Reading the Interface of a Minibinder

The starting design is a 90-residue minibinder that lays two helices and their connecting loop against a largely helical surface of its target, a DSBA-like thioredoxin domain-containing protein from Lactobacillus johnsonii. All structures and binding effects here are computed, not measured.

Target: MKYDLNAFQIDLDAPKSTKQTNAVLLAYEKAIPLAKANAAYDHAKAMGKSVGLIINEATAYNTNTVDAHRMVQWAKATYHDFKLIENLADDLFYVYYTENKELADHKVLLDVAKKNKIDTAEVKKILDSKCLKFN

Starting binder: EEEDEEELALFVALNILKNFLILPRPRRKALKKFVKVVEQLIKSLERSNGGTSKETKKKYIRIFFLIKAYSDDSDDDDDEEEFDFEEEEE

This is the structural model for those sequences.
């Protein structure tokens, strides 16, 4: 039913995503009731709605955005097309904030790349490399 | 010590703004308006005296102005995209 924190794993070896929503993580991190965390997210959601943004942040999963960033930087360097990059960024925003999909999930990133007609074979190579040049 | 709901809402809004800066952001009038709505929340918090210590409020305000300054440096990507209800050039 609704008690579970069964999906909330304290497994420190979990590799990419904990499958916990941001509201649950905020409640845990701040040691506050979930209802209070949800109220804070509802306030931010109303702020976004007032300016035409749909932000379902409370129900989004806590996820690593590094690979999404790597994909966008590669596309920016490869295509030199500002409109393409704007659409790509808008689609990643929509996927995360509106559809609540995980940006660490390579399948999600490849679906976005395909939608934007970006070379998915090259994107897959970038995502599989794990190497983000540190500068 | 414990943050009230408005301070938590500011914390959440700052994380949303930070995510905009991590990804190439759309040049949307809505984003610029969201920054202004966050600024209005900050001004409301400064007046209310509610919530946790003034140190927590100062921290979040400082983070906001860092994000805003970084966003202003990136405004060279700003061009007129929309004409209807936006800061469009006529």
């Amino acid at each position: 039913m609704k008690y579970d924190l069964n999906a909330f794993q304290i497994d420190l070896d979990a590799p990419k995503s904990t499958k916990q929503t941001n509201a649950v993580l905020l409640a845990y991190e701040k040691a506050i009731p979930l209802a209070k965390a949800n109220a804070a997210y509802d306030h931010a959601k109303a702020m976004g709605k007032s300016v035409g943004l749909i932000i379902n942040e409370a129900t989004a999963y806590n996820t690593n955005t590094v690979d999404a960033h790597r994909m966008v930087q590669w596309a920016k360097a490869t295509y030199h097309d500002f409109k393409l990059i704007e659409n790509l960024a808008d689609d990643l925003f929509y996927v995360y904030y509106t559809e609540n999909k995980e940006l660490a999930d390579h399948k999600v990133l490849l679906d976005v790349a395909k939608k934007n007609k970006i070379d998915t074979a090259e994107v897959k190579k970038i995502l599989d490399s794990k190497c983000l040049k540190f500068n | 010590e414990e943050e009230d709901e408005e301070e938590l809402a500011l914390f959440v809004a700052l994380n949303i703004l930070k995510n905009f800066l991590i990804l190439p952001r759309p040049r949307r009038k809505a984003l610029k308006k969201f920054v202004k709505v966050v600024e209005q929340l900050i001004k409301s918090l400064e007046r209310s005296n509610g919530g946790t210590s003034k140190e927590t409020k100062k921290k979040y305000i400082r983070i906001f102005f860092l994000i805003k300054a970084y966003s202003d440096d990136s405004d060279d990507d700003d061009d007129e995209e929309e004409f209807d209800f936006e800061e469009e050039e006529e």

The binder's acidic N-terminus pairs with target Lys30 and Lys36. Its first helix runs past target Tyr41 toward Tyr97, and its second covers target Met47, Val51 and Leu53. Each step edits the parent, the best design so far. Edited residues are always the binder's, and the residues they touch are the target's.

Problem 1. Valine 12 to proline, arginine 27 to lysine, arginine 28 to lysine. Val12 packs against Tyr41 and Ala44, Arg27 grazes Glu86, and Arg28 pairs with Asp90. What happens?

Solution. Predicted affinity falls. Lys27 gains hydrogen bonds, but the pose shifts and salt bridges to target Asp90, Lys30 and Lys36 vanish. Proline keeps valine's partners yet may distort the helix.

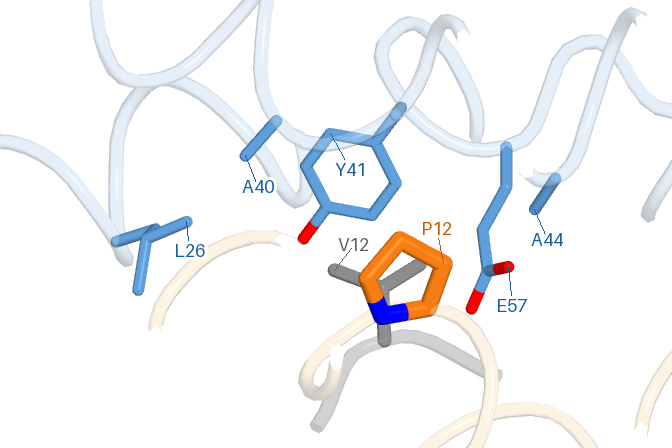
Valine 12 to proline by target Tyr41 and Ala44, with the old side chain gray, the new orange and target residues blue. The close-ups each come from a single predicted structure, whose polar contacts are dashed; the discussion ignores those that don't recur across predictions.

Problem 2. Asparagine 19 to histidine. Asn19 hydrogen-bonds to Tyr97. How does a ring compare?

Solution. Predicted affinity holds about level. His19 only brushes Tyr97, suggesting that the bond is dispensable here. The parent stays.

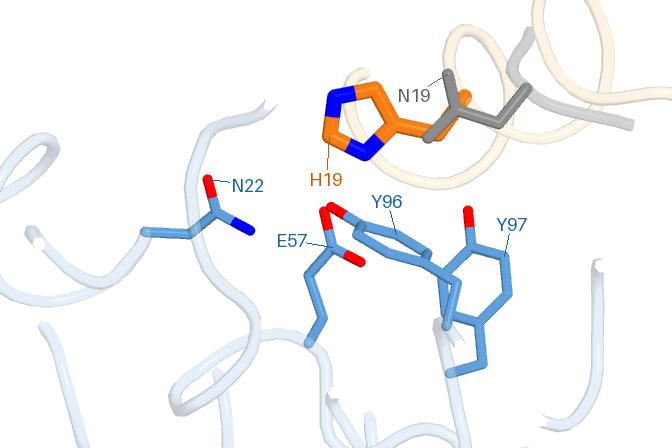
Asparagine 19 to histidine by target Glu57, Tyr96 and Tyr97.

Problem 3. Arginine 27 to glutamine, lysine 33 to phenylalanine, glutamate 81 to lysine. Arg27 grazes Glu86, Lys33 rests on Val51, and Glu81 lies near the like-charged Glu86. What follows?

Solution. This is a predicted loss. Gln27 reaches Phe93, Phe33 adds Met47, and Lys81 finds no partner. A shifted pose that separates binder Glu2 from target Lys36 may outweigh the added packing.

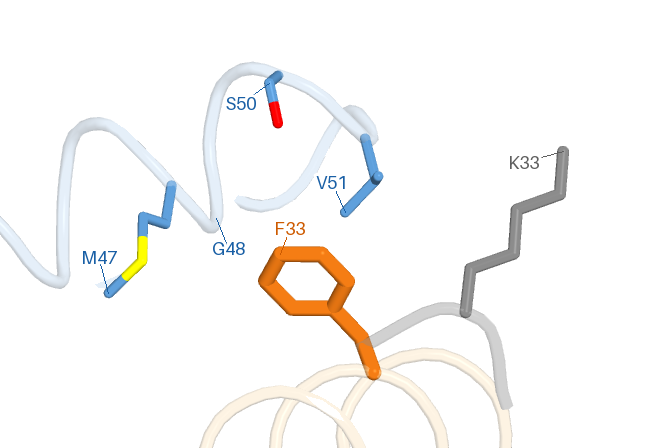
Lysine 33 to phenylalanine by target Met47 and Val51.

Problem 4. Isoleucine 22 to threonine, leucine 31 to isoleucine, leucine 41 to phenylalanine. Ile22's backbone bonds to His69, Leu31 has no steady partner, and Leu41 touches Met47. What is the effect?

Solution. The edits are predicted to boost binding, and all three carry forward. Thr22 keeps the backbone bond, Ile31 remains free, and Phe41 spans His43 and Met47. The ring's broader coverage may help, though it is not tested alone.

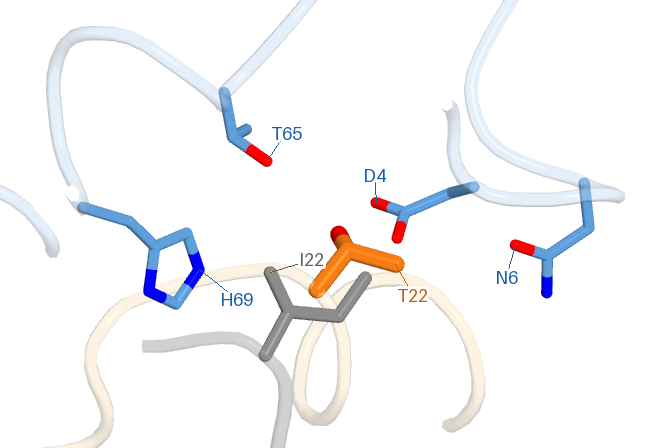
Isoleucine 22 to threonine by target Thr65 and His69.

Problem 5. Valine 12 to isoleucine, lysine 18 to aspartate, proline 26 to glycine. Val12 touches Ala40 and Tyr41, Lys18 has no steady partner, and Pro26 rests on Phe93. Which way does binding go?

Solution. Predicted affinity falls as the pose shifts. Ile12 adds Leu26 and Ala44 and Asp18 grazes Ala7, but Gly26 loses Phe93. Removing proline plausibly costs both packing and loop rigidity.

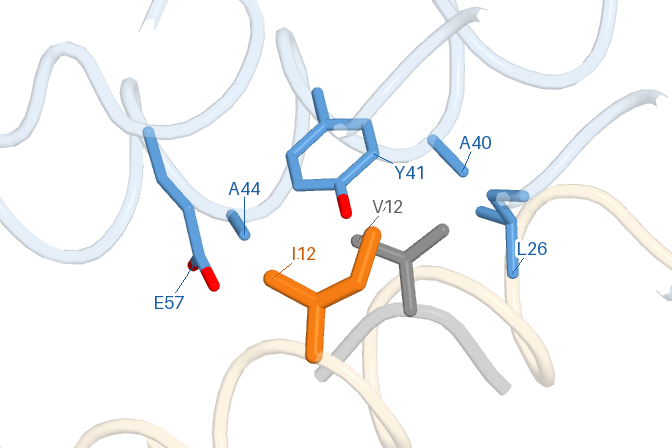
Valine 12 to isoleucine by target Leu26, Ala40, Tyr41 and Ala44.

Problem 6. Valine 12 to isoleucine, proline 24 to glycine, phenylalanine 34 to leucine. Val12 sits as before, Pro24 touches His69 and Val72, and Phe34 covers Met47, Gly48 and Ile55. What changes?

Solution. A predicted gain makes this the parent. In a shifted pose, Ile12 again adds Leu26 and Ala44, Gly24 skims Ala89, and Leu34 meets Met47 and Val51. Smaller side chains may let the binder settle better. Ile12 appears in both a loss and a gain, so its own contribution is unclear.

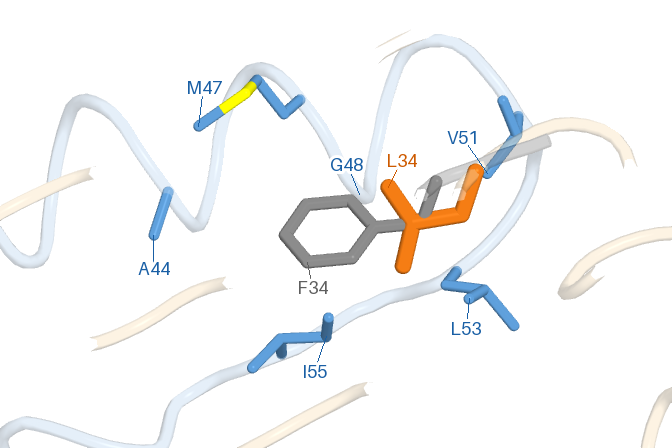
Phenylalanine 34 to leucine by target Met47, Gly48, Val51 and Ile55.

Problem 7. Phenylalanine 11 to leucine, leucine 34 to tyrosine, tyrosine 60 to aspartate. Phe11 grazes Leu26, Leu34 touches Met47 and Val51, and Tyr60 grazes Lys30. How does this fare?

Solution. The set is predicted to diminish binding. Leu11 brushes Lys30, Asp60 has no partner, and Tyr34 adds Gly48. Together with step 6, this hints that leucine suits that patch better than an aromatic ring.

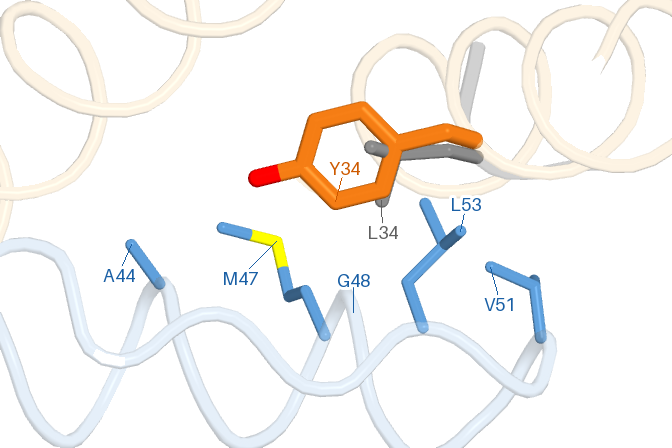
Leucine 34 to tyrosine by target Met47, Gly48 and Val51.

Problem 8. Glutamate 3 to aspartate, glutamate 6 to glutamine, leucine 8 to isoleucine. Glu3 has a backbone bond with Lys36, Glu6 skims His43, and Leu8 touches Lys30, Lys36 and Ala40. What results?

Solution. Predicted affinity barely moves, and the parent stays. Asp3 and Gln6 lose contact, while Ile8 settles on Leu26 and Ala40. This end seems to tolerate conservative swaps.

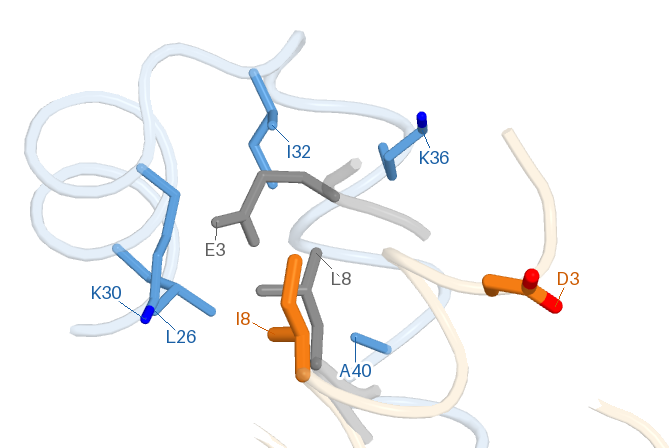
Leucine 8 to isoleucine and glutamate 3 to aspartate by target Leu26, Lys30, Lys36 and Ala40.

Problem 9. Glutamate 87 to serine. Glu87, in the acidic tail, has no steady partner. What do you expect?

Solution. Predicted affinity rises, and the edit is kept. Ser87 has no steady partner either, so contacts do not explain the result.

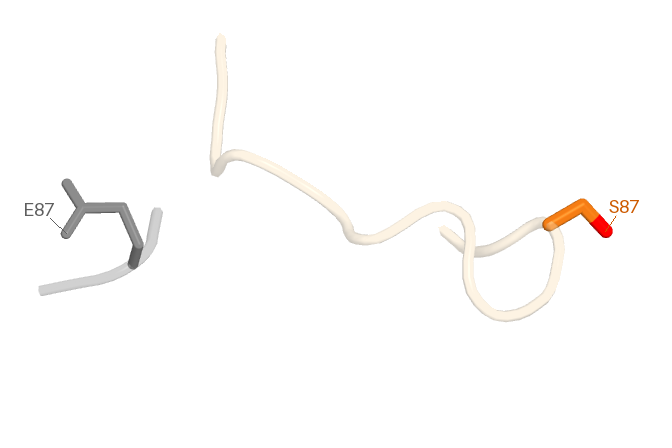
Glutamate 87 to serine, with the old binder overlaid on the new pose and no target residue close enough to draw.

Problem 10. Asparagine 19 to histidine, alanine 30 to arginine, valine 37 to lysine. Asn19 contacts Phe93 and Tyr97, Ala30 touches Leu53, and Val37 touches Met47. What happens?

Solution. The predicted loss is large. His19 bonds to Tyr97, Arg30 bonds to the Gly52 backbone, and Lys37 stays on Met47. Histidine was tolerated earlier, so suspicion falls on the long, charged side chains facing nonpolar surface.

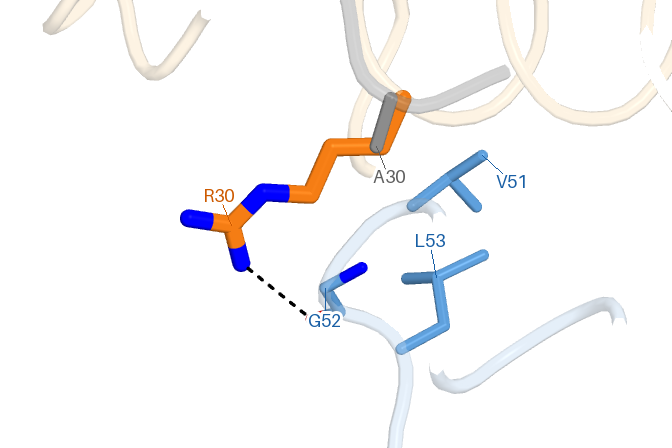
Alanine 30 to arginine by target Val51, Gly52 and Leu53.

Problem 11. Glutamate 5 to leucine, alanine 9 to leucine, alanine 30 to arginine. Glu5 touches Ala39 and Ala40, Ala9 touches Ala40 and His43, and Ala30 touches Leu53. What does the added bulk do?

Solution. Predicted affinity falls sharply. Leu5 keeps only Ala40, Leu9 retains both partners, and Arg30 adds Gly52. The pose shifts and binder Glu2 and Glu3 lose their salt bridges, perhaps because of crowding.

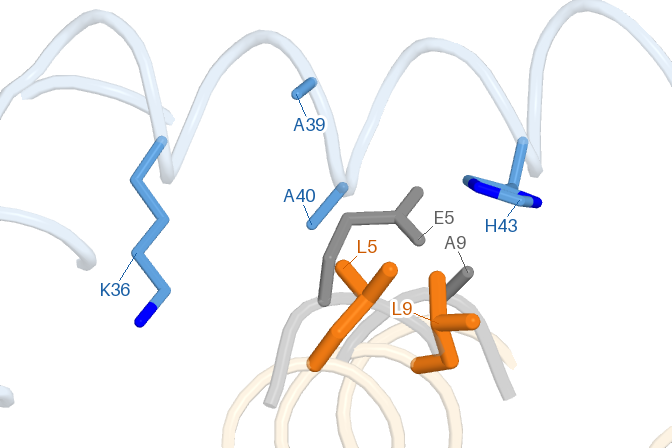
Alanine 9 to leucine and glutamate 5 to leucine by target Ala39, Ala40 and His43.

Problem 12. Alanine 9 to leucine, leucine 17 to isoleucine, valine 37 to lysine. Ala9 touches Ala40 and His43, Leu17 has no steady partner, and Val37 touches Met47. How do these combine?

Solution. They are predicted to diminish binding greatly. Leu9 leaves Ala40 for Ala44 and Met47, Ile17 stays free, and Lys37 adds Val51. Leu9 and Lys37 have each now appeared in two large predicted losses, suggesting poor fits, though neither is isolated.

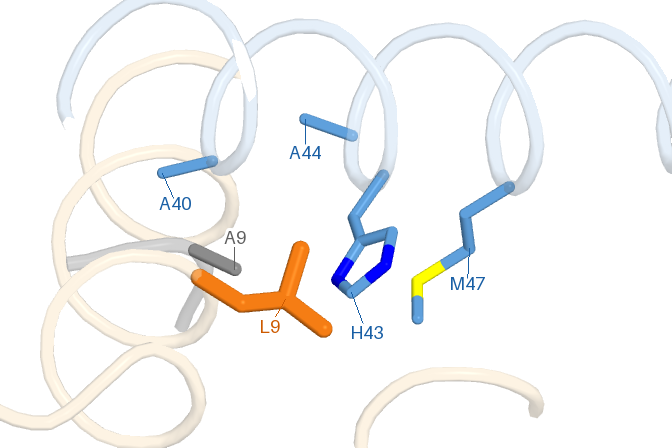
Alanine 9 to leucine by target Ala40, His43, Ala44 and Met47.

Problem 13. Glutamate 2 to leucine, glutamate 3 to tyrosine, glutamate 5 to aspartate. Glu2 pairs with Lys36, Glu3 pairs with Lys30, and Glu5 rests on Ala39 and Ala40. What follows?

Solution. A predicted loss results. Leu2 loses contact, Tyr3 lies against Lys30 without a salt bridge, and Asp5 takes over Lys36. Less negative charge probably suits these lysines less well.

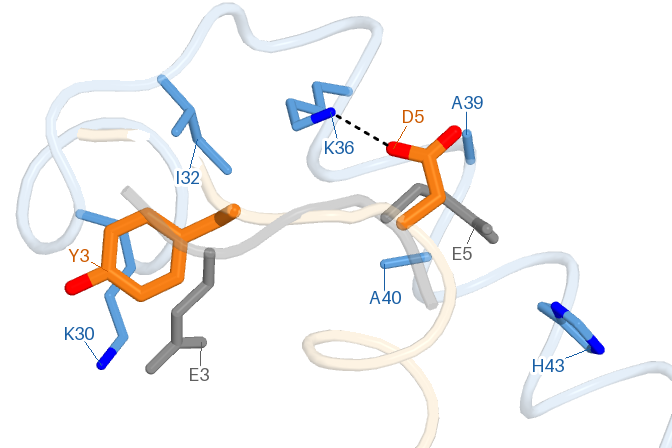
Glutamate 5 to aspartate and glutamate 3 to tyrosine by target Lys30, Lys36 and Ala40.

Problem 14. Glutamate 2 to arginine, arginine 27 to lysine, leucine 34 to isoleucine. Glu2 pairs with Lys36, Arg27 links Gly52, Leu53 and Asp90, and Leu34 touches Met47 and Val51. What is the effect?

Solution. Predicted affinity falls steeply, and the placement is too uncertain to assign contacts. Arg2 might repel Lys36, and lysine offers fewer hydrogen-bonding options than arginine.

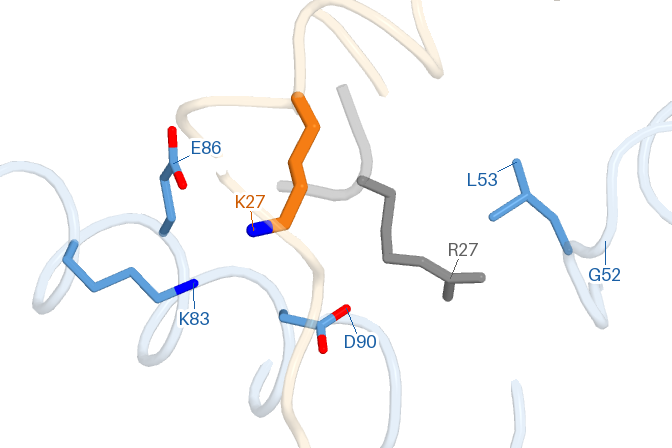
Arginine 27 to lysine, overlaid on the parent's pose, by target Gly52, Leu53 and Asp90.

Problem 15. Glycine 24 to leucine, alanine 30 to lysine, isoleucine 31 to valine. Gly24 skims Ile85, Glu86 and Ala89, Ala30 touches Leu53, and Ile31 grazes Leu53. How does this fare?

Solution. It brings a large predicted loss. Leu24 meets Ala89, Lys30 bonds to the Gly52 backbone, and Val31 loses contact. Binder Leu23 leaves target Val72, so the loop may be displaced. As with arginine at position 30, the new hydrogen bond does not rescue the design.

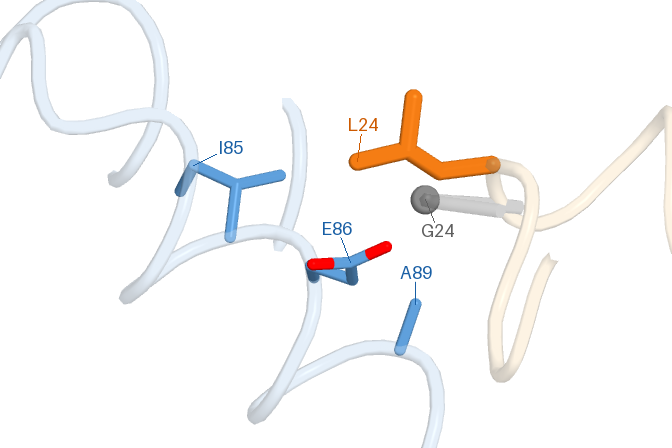
Glycine 24 to leucine by target Ile85, Glu86 and Ala89.

Problem 16. Isoleucine 16 to methionine, glycine 24 to glutamate, phenylalanine 41 to leucine. Ile16 touches Ile55, Gly24 lies near Glu86, and Phe41 covers His43 and Met47. What results?

Solution. Predicted affinity falls far, and no reliable pose emerges. Glu24 may repel Glu86, and Leu41 gives up the ring, but the cause remains uncertain.

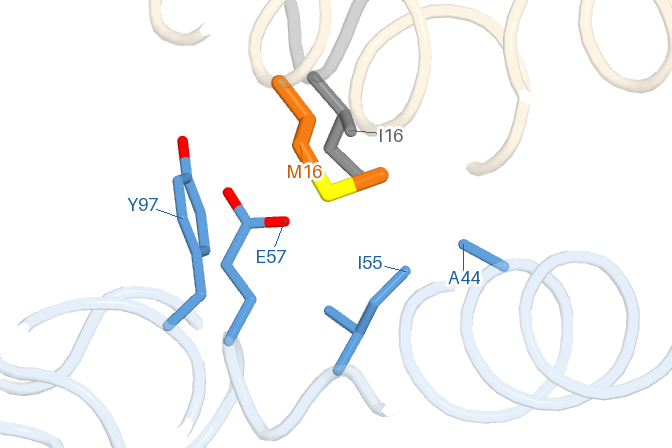
Isoleucine 16 to methionine by target Ala44, Ile55, Glu57 and Tyr97.

The best design combines steps 4, 6 and 9. Its interface is confidently modelled, and its predicted affinity is far above the start's.

Final binder: EEEDEEELALFIALNILKNFLTLGRPRRKAIKKLVKVVEQFIKSLERSNGGTSKETKKKYIRIFFLIKAYSDDSDDDDDEEEFDFESEEE

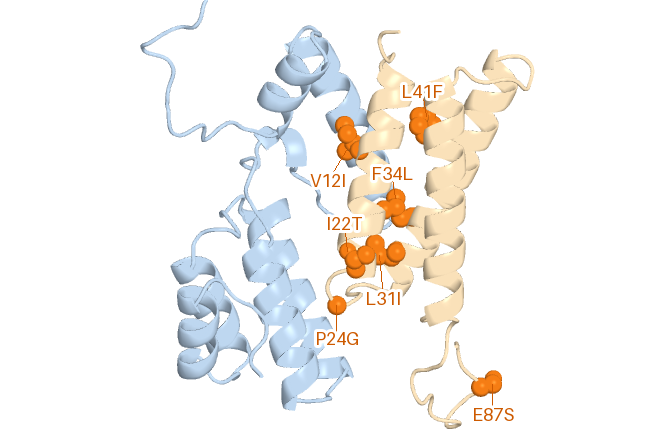
The final complex, with the target pale blue, the binder pale orange and changed side chains as orange spheres.

The predictions favor a nonpolar core with matched charges at its edges. Binder Ile12, Ile16, Phe20 and Leu23 cover target Tyr41, Ile55, Tyr97 and Val72, while binder Pro26 rests on target Phe93. Around target Met47, the favored binder residues are leucine at 34, valine at 37 and phenylalanine at 41. Glutamates at binder positions 2 and 3 meet target Lys36 and Lys30, and arginines at 27 and 28 meet target Asp90 and Glu86.

Although most edits were tested only in groups, the predictions also favor keeping binder positions 9, 24 and 30 small. They argue against long positive side chains at 30 or 37, proline within the first helix, and stripping negative charge from the N-terminus.